# Nanobody mutations along a strand of TssJ

An exposed strand valine, offering both its backbone and its side chain to a binder, marked the site on the target, the type VI secretion system lipoprotein TssJ from Alcaligenaceae. All structures and binding effects were computed estimates, and none was measured.

Target sequence: MMKMPSMTERWAGSSADRRLPYRTLALCACLVLSGCGMFQGKSRDEALKELAWNYAQDGIRLNVQADPMLNATAGQPHMLLLVLAQMEDPNAFAAYARQPERLAELLLAETAPEGILDVQRFHIAPDSQREINVPRVQSARYVGIAAGYVQLEPARSARLYQIGVAVDRSGWVVRDYSAAPEALEIRLRLGPEGIQDSLSMRAEDTAPIQPESGLVEFDGPFPAPVIAP

Starting nanobody: QVQLQESGGGLVQAGGSLRLSCAASGSIPNAYRMGWYRQAPGKQRELVAAIGRRGTIYYANSVKGRFTISRDNAANTVYLQMNSLKPEDTAVYYCNVRTEDEEFIFDNYWGQGTQVTVSS

Folding the sequences together gives this model.
């Protein structure tokens, strides 16, 4: 009950004309102040702790621009296999993407391998542009891209992206925070021998001055995700 | 704490112009994107225009050539000049400010909205 602020001159506001006895007024003020805490909106930290990584039908958009000499061998372009993998733990993708033999294994997998929530496969033609929409599966926090080049070098054939979190605040009187995973937009420029540029743009973010937004380095072990305490 | 104050909405005849403004009160240490969304009755909210800290600009195709976004970083204010207004531009327009203080966590701040009504 004693969450009352310092009584420098106040009390439950400034209504000076209501002259109740101090004991009565102080008791009413304490009850009101104690009650206010029970009806406050969710804090930012609470919203992030309650963050749900739900399924999203429009959760991933992949924009692919393929070079005229895509996947070139002996001066001839070829179709390219592109794999989109979804996972909760980025180390699951890194275990495949750091070694050419493991990356080839991922590219050939017909079902999602251990640690991978979902895989989808796309065949990309030379000199093409495509927009590919992929549902984000439940619990997915990262998206891995594997490109099946003939000369399979991990640094040029794999990319990892982190799904961002949008925090929103509502309410004028009572602030109420919410947090949700955002849509992920990936822009790939597929060159003759590897991925040339990859840009991650959230569906609400169209500022192209962040060419690698969402892109995650995977030279070493990933830290624990900071989004979920 | 950040609060957004929108102004400039109203009723206008088709072909007319309006200028929306949105001033951010309080400290916005790293507003990385400012913009305008709109929502017409029975429709989903859509992004209309956005402007980044370095001046990179986006427009929805439906407003290109008619709308101009700008920002005054010193005043923490974003503007939307709307020319050649059409009845289909009728909506509630929301100011949005987006910050990123923690990697991959984006805080969104929204205004209460200002009504724009374009009569034919």
């Amino acid at each position: 009950m004693m969450k009352m602020p310092s009584m420098t001159e106040r009390w439950a506001g400034s209504s000076a004309d209501r002259r109740l006895p101090y004991r009565t007024l102080a008791l009413c003020a304490c009850l009101v102040l104690s009650g206010c805490g029970m009806f406050q909106g969710k804090s930012r930290d609470e919203a992030l702790k309650e963050l749900a990584w739900n399924y999203a039908q429009d959760g991933i958009r992949l924009n692919v621009q393929a070079d005229p000499m895509l996947n070139a061998t002996a001066g001839q372009p070829h179709m390219l296999l592109l794999v989109l993998a979804q996972m909760e733990d980025p180390n699951a993708f890194a275990a495949y993407a750091r070694q050419p033999e493991r990356l080839a294994e991922l590219l050939l997998a017909e079902t999602a391998p251990e640690g991978i929530l979902d895989v989808q496969r796309f065949h990309i033609a030379p000199d093409s542009q495509r927009e590919i929409n992929v549902p984000r599966v439940q619990s997915a926090r990262y998206v891995g891209i594997a490109a099946g080049y003939v000369q399979l070098e991990p640094a040029r054939s794999a990319r990892l992206y982190q799904i961002g979190v949008a925090v929103d605040r509502s309410g004028w009187v009572v602030r109420d925070y919410s947090a949700a995973p955002e849509a992920l937009e990936i822009r790939l420029r597929l060159g003759p021998e590897g991925i040339q540029d990859s840009l991650s743009m959230r569906a609400e973010d169209t500022a192209p001055i962040q060419p690698e937004s969402g892109l995650v380095e995977f030279d070493g072990p990933f830290p624990a995700p900071v989004i979920a305490p | 704490q950040v609060q957004l104050q929108e102004s400039g909405g109203g009723l206008v005849q088709a072909g007319g112009s309006l200028r929306l403004s949105c001033a951010a009160s309080g400290s916005i240490p790293n507003a990385y994107r400012m913009g305008w969304y709109r929502q017409a009755p029975g429709k989903q909210r859509e992004l209309v225009a956005a402007i980044g800290r370095r001046g990179t600009i986006y427009y929805a195709n439906s407003v290109k050539g008619r709308f101009t976004i700008s920002r005054d970083n010193a005043a923490n204010t974003v503007y939307l000049q709307m020319n050649s207004l059409k009845p289909e531009d009728t909506a509630v327009y929301y100011c949005n400010v987006r910050t990123e203080d923690e990697e991959f966590i984006f805080d969104n701040y929204w205004g209460q909205g200002t009504q724009v009504t374009v009569s034919s």

Numbering was sequential along each chain rather than by an antibody scheme. The binder's CDR3 lay along the target strand, with Phe104, Phe106 and Asn108 making backbone hydrogen bonds to that valine, Val167, or to nearby Val165. Salt bridges to target Arg44, Glu182, Arg202 and Glu204 surrounded this pairing.

## CDR2 and the start of the paired strand

The first mutant combined G52Y in CDR2 with E103P in CDR3, replacing residues with no steady target contact. In the prediction, the pair rendered the binder stickier toward the target, and it became the current lead. Tyr52 rested against target Asp205, while Pro103 made no lasting contact. Added packing or a stiffer loop could have been responsible.

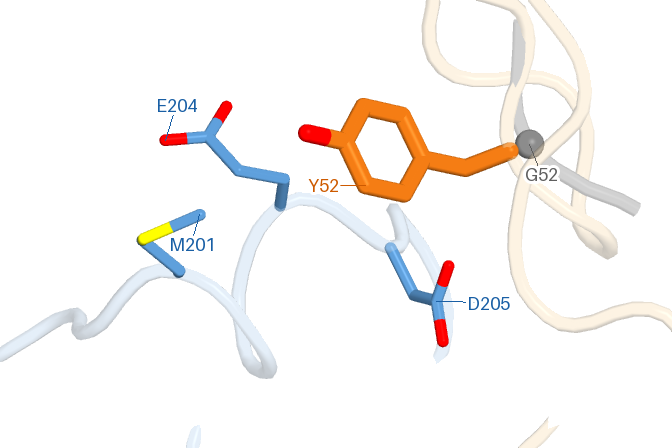
G52Y near target Met201, Glu204 and Asp205, with the old binder laid onto the new pose (old side chain gray, new orange, target residues blue). These views use one predicted model apiece and draw its polar contacts as dashes; the description keeps to bonds found in a majority of the models.

R54G and F104G removed an arginine salt-bridged to target Asp205 and a ring lying against target Gln162 and Arg202. With both included, the binder was predicted to track the current lead closely, and neither was kept. The pose shifted and Gly54 lost contact, but Gly104 retained the backbone bond to target Val165. Both side chains seemed dispensable, although new hydrogen bonds to target Asp168 and Arg169 may have compensated.

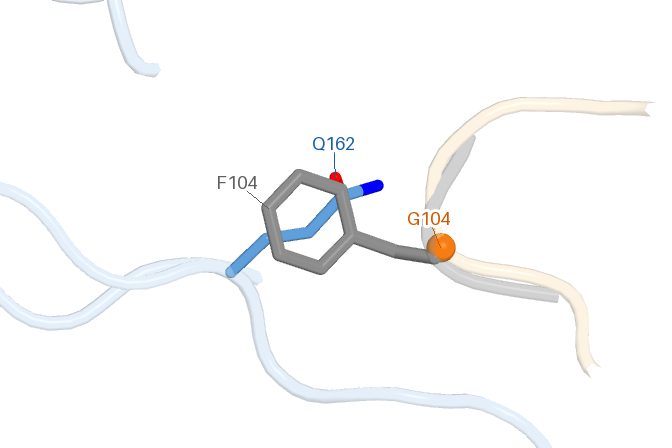
F104G beside target Gln162, with the old binder laid onto the new pose.

R98Y replaced the arginine paired with target Glu182, and F104T replaced the ring against Gln162. Much weaker binding was computed for this mutant. Tyr98 and Thr104 hydrogen-bonded to those respective partners, but the binder moved and its Trp110 lost a bond to target Asp168. A neutral hydrogen bond was probably a poor substitute for the salt bridge.

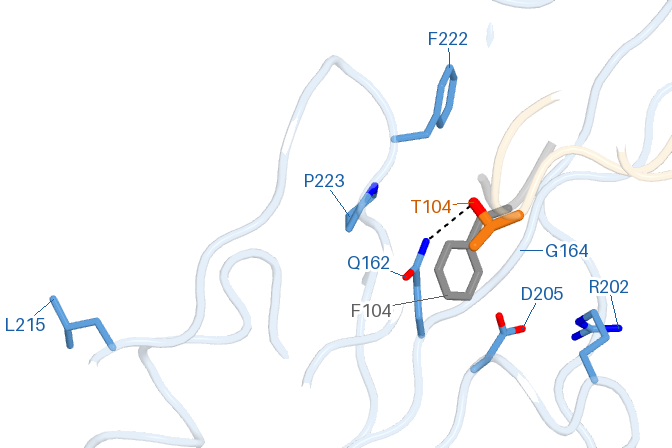
F104T with target residues including Gln162, Gly164 and Arg202.

## The middle of the paired strand

R54V altered the partner of target Asp205, while F106Y added a hydroxyl to a ring resting on target Arg202. With these introduced, predicted affinity held steady, and the current lead stayed. Val54 touched target Gln210, and Tyr106 kept the strand pairing while hydrogen-bonding to Arg202. The site apparently accommodated the hydroxyl.

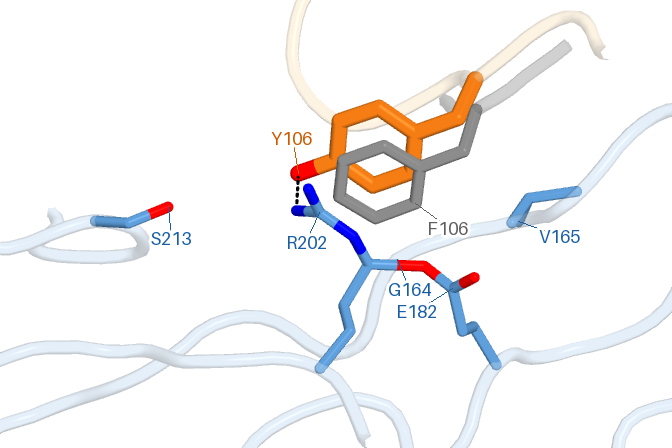
F106Y near target Val165, Glu182 and Arg202.

Y52L, T56F, R98K and F106L changed residues that touched target Asp205, the Glu204 backbone, Glu182 and Arg202, respectively. The model suggested that this mutant may well bind less avidly. In a shifted pose, both leucines kept their predecessors' partners, Lys98 bridged target Glu182 and Glu204, and Phe56 traded a hydrogen bond for contact with target Ala207. These largely preserved contacts did not clearly explain the decline.

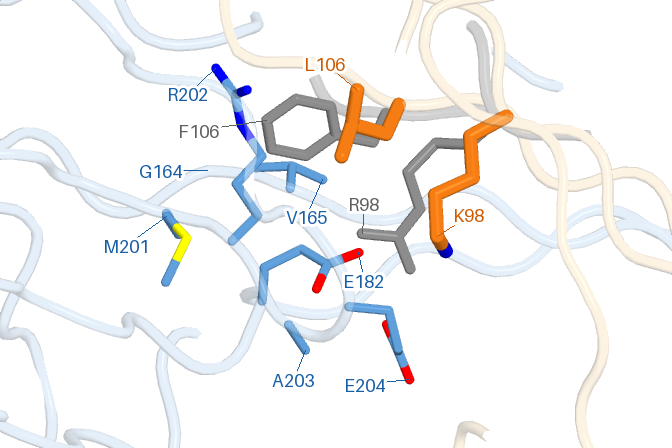
F106L and R98K near target Val165, Glu182, Arg202 and Glu204.

Y52L and F104S, which removed rings from target Asp205 and Gln162, accompanied I105M and N108V. Ile105 had only grazed target Leu48 and its surroundings, whereas Asn108 had hydrogen-bonded to the Val167 backbone. The set rendered the modelled binder far less sticky. No reliable pose emerged, so loss of the Asn108 amide was only one possible cause.

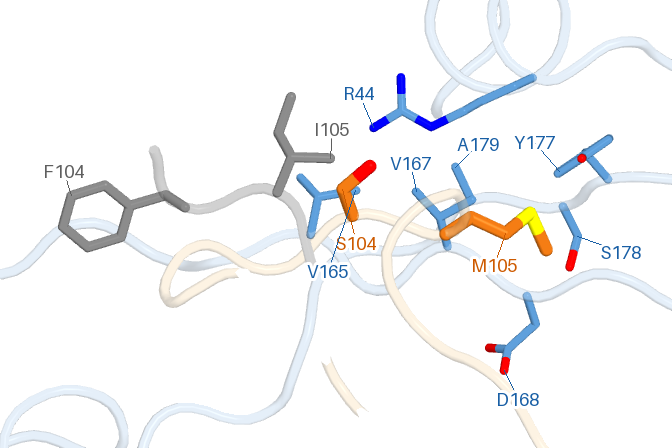
F104S and I105M laid onto the earlier pose, near target Arg44, Val165 and Val167.

## The charged flanks of CDR3

Y52R, R98M, E100K and F104L replaced the same two rings and the salt-bridge partners of target Glu182 and Arg202. As long as these were included, the binder was expected to underperform the current lead by far. Arg52 reached target Glu212 and Leu104 touched Gln162 and Gly214, but Met98 and Lys100 made no steady contact. Losing charge complementarity was a plausible cause, since methionine is neutral and lysine would repel Arg202.

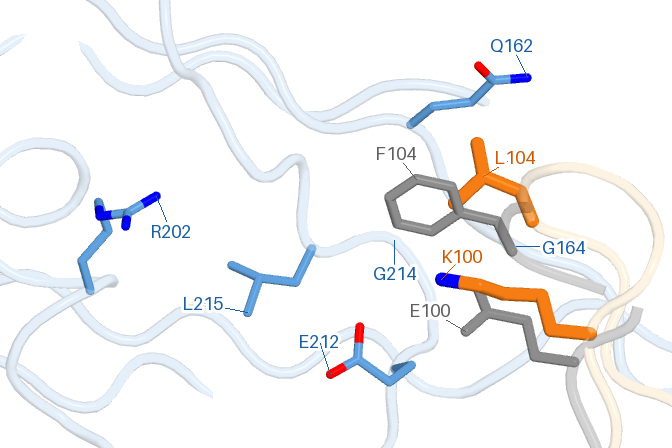
F104L and E100K near target Gln162, Arg202 and Gly214.

Y52K, R98N, I105F and D107E altered the contacts with target Asp205 and Glu182, the light touch on Leu48, and an aspartate that bridged Arg44 while lying against Val167. Far weaker binding was computed. The binder could not be placed with confidence, leaving the responsible mutation unclear.

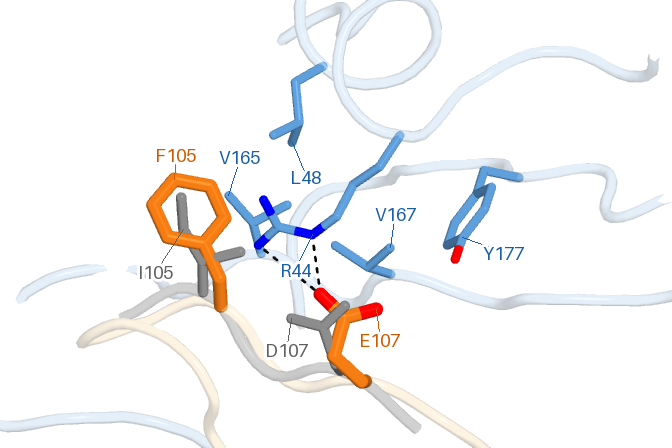
I105F and D107E near target Arg44, Leu48 and Val167.

F104M and D107T replaced the ring on target Gln162 and the aspartate paired with Arg44. With these introduced, predicted affinity fell. Met104 still touched Gln162, and Thr107 stayed against target Val167 without the salt bridge. Because even glycine had been tolerated at 104, the lost charge was the likelier cause, although binder Asp101 picked up Arg44 in the shifted pose.

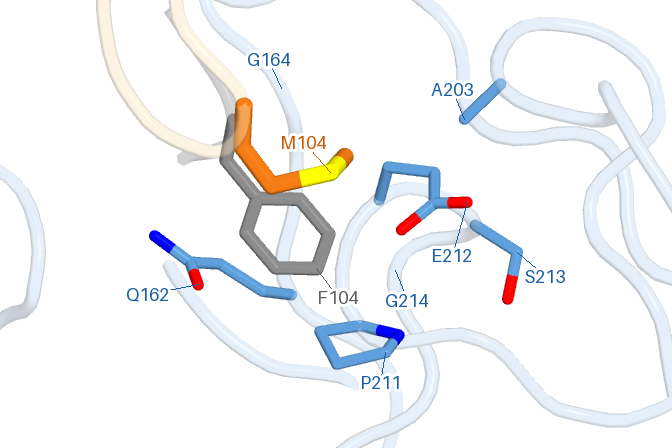
F104M near target Gln162, Gly164 and Gly214.

Y32F, R98S, E100A and F104W came together. Binder Tyr32 had hydrogen-bonded to the backbone of target Arg202, Glu100 and Phe104 had contacted that same residue, and Arg98 had paired with Glu182. The prediction was that this mutant may well bind less avidly. Phe32 lost the hydrogen bond, Ser98 and Ala100 disengaged, and Trp104 remained on target Gln162. The missing polar contacts probably outweighed anything the larger ring offered.

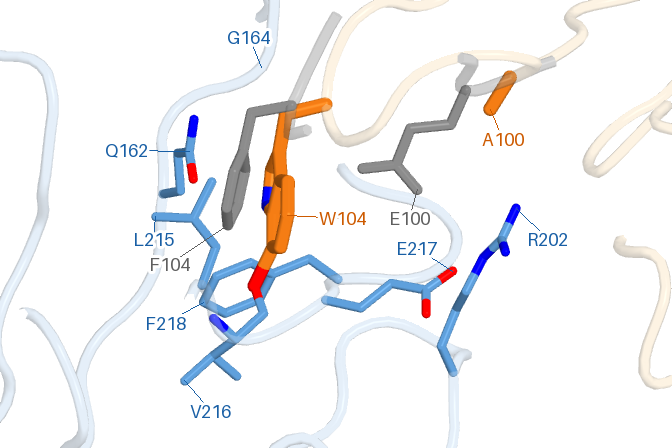
F104W and E100A near target Gln162, Arg202 and Leu215.

R98N and F106N put small amides in place of the side chains contacting target Glu182 and Arg202. In the model, they rendered the binder far less sticky. Asn98 had no steady partner, while Asn106 kept the strand pairing and hydrogen-bonded to Glu182. New contacts with target Arg169 apparently could not offset losing the charge and the ring.

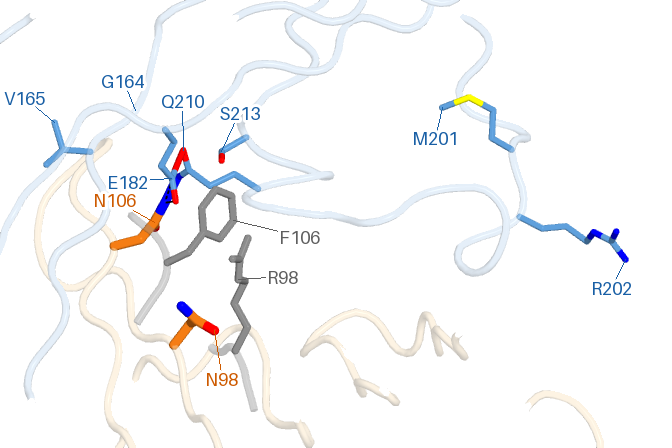
F106N and R98N near target Val165, Glu182 and Arg202.

## The outer loops and the CDR3 core

R33S and Y58N changed residues without steady contacts, while R54G and F106Y changed those touching target Asp205 and Arg202. With all four included, the binder was predicted to outbind the current lead, and it took that place. Ser33, Gly54 and Asn58 had no lasting partners, and Tyr106 kept only its backbone bonds. In the shifted pose, binder Asn108 hydrogen-bonded to target Asp168 and binder Tyr109 lay against target Arg169. This repositioning may have supplied the gain, but no single mutation could be credited.

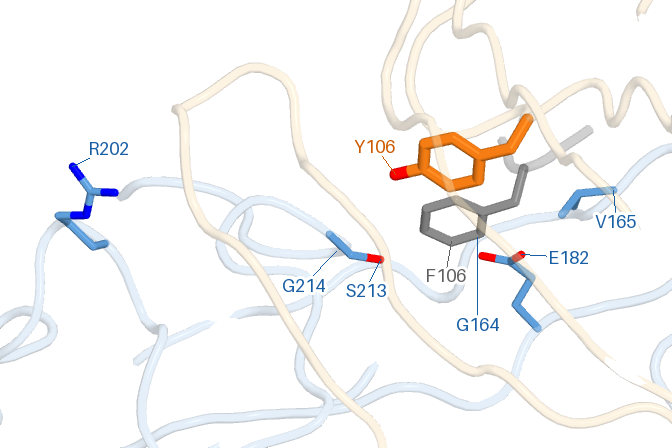
F106Y near target Val165, Glu182, Arg202 and Ser213.

On this new lead, Y32F and D107P changed the partners of the target's Ser213 backbone and Arg44, while R53N and N58D changed noncontacting residues. Much weaker binding was computed. No dependable pose resulted, but proline removes the charge and could plausibly have distorted the paired strand.

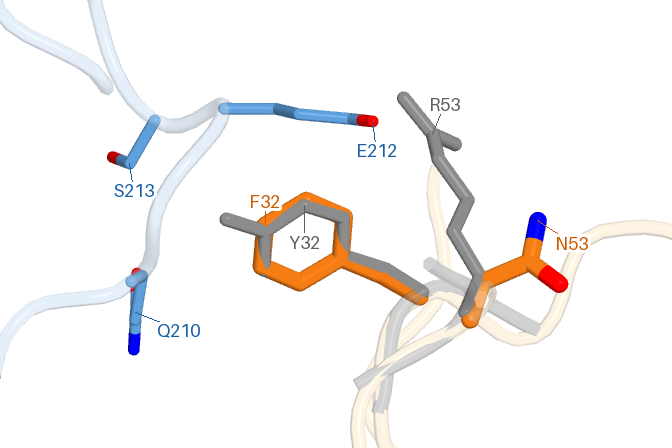
Y32F and R53N laid onto the earlier pose, near target Gln210, Glu212 and Ser213.

Y52F, R98S, I105M and D107T altered the now disengaged Tyr52, the lightly touching Ile105, and the partners of target Glu182 and Arg44. With these introduced, predicted affinity fell sharply. The binder's placement was uncertain, though removing both charged partners was a reasonable explanation.

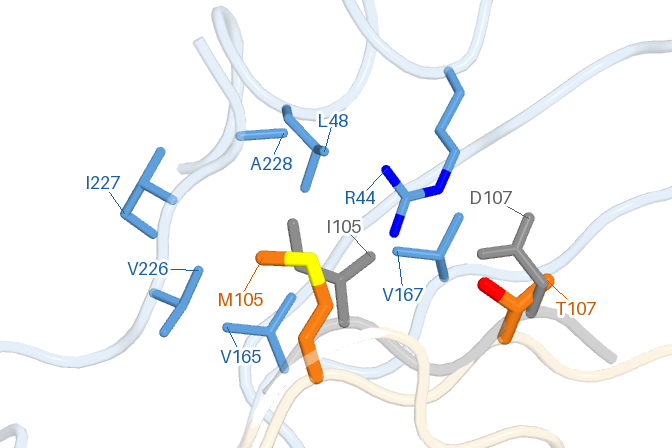
I105M and D107T near target Arg44, Leu48 and Val167.

## The interface as a whole

The best design carried R33S, G52Y, R54G, Y58N, E103P and F106Y. It was predicted to bind far better than the start, with moderate confidence in its interface.

Final nanobody: QVQLQESGGGLVQAGGSLRLSCAASGSIPNAYSMGWYRQAPGKQRELVAAIYRGGTINYANSVKGRFTISRDNAANTVYLQMNSLKPEDTAVYYCNVRTEDEPFIYDNYWGQGTQVTVSS

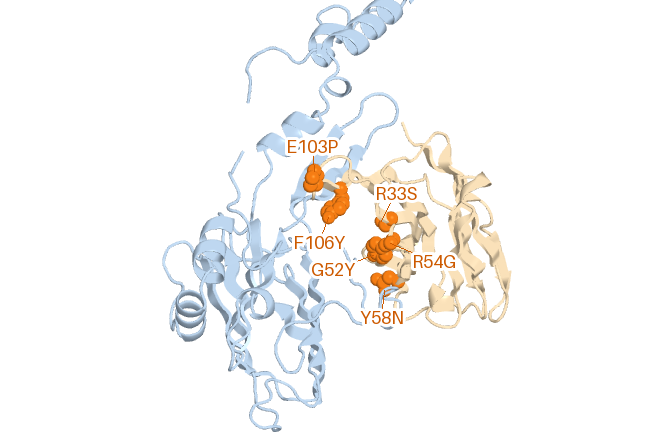
The final complex, with the target pale blue, the binder pale orange and side chains differing from the start as orange spheres.

The predictions favored a CDR3 whose backbone at 104, 106 and 108 paired with target Val165 and Val167, flanked by arginine at 98 for target Glu182 and acidic residues at 102 and 107 for target Arg44. Position 106 suited phenylalanine or tyrosine, whereas 104 seemed to matter mainly through its backbone. Binder Asn108, Tyr109 and Trp110 extended the interface over target Asp168 and Arg169.

The predictions disfavored replacing Arg98 or Asp107, even with like charges, and no mutant that altered Ile105 had a reliable pose. These changes always came with others, so their individual costs remained inferences. The favored designs preserved all three residues and varied mostly the surrounding loop positions.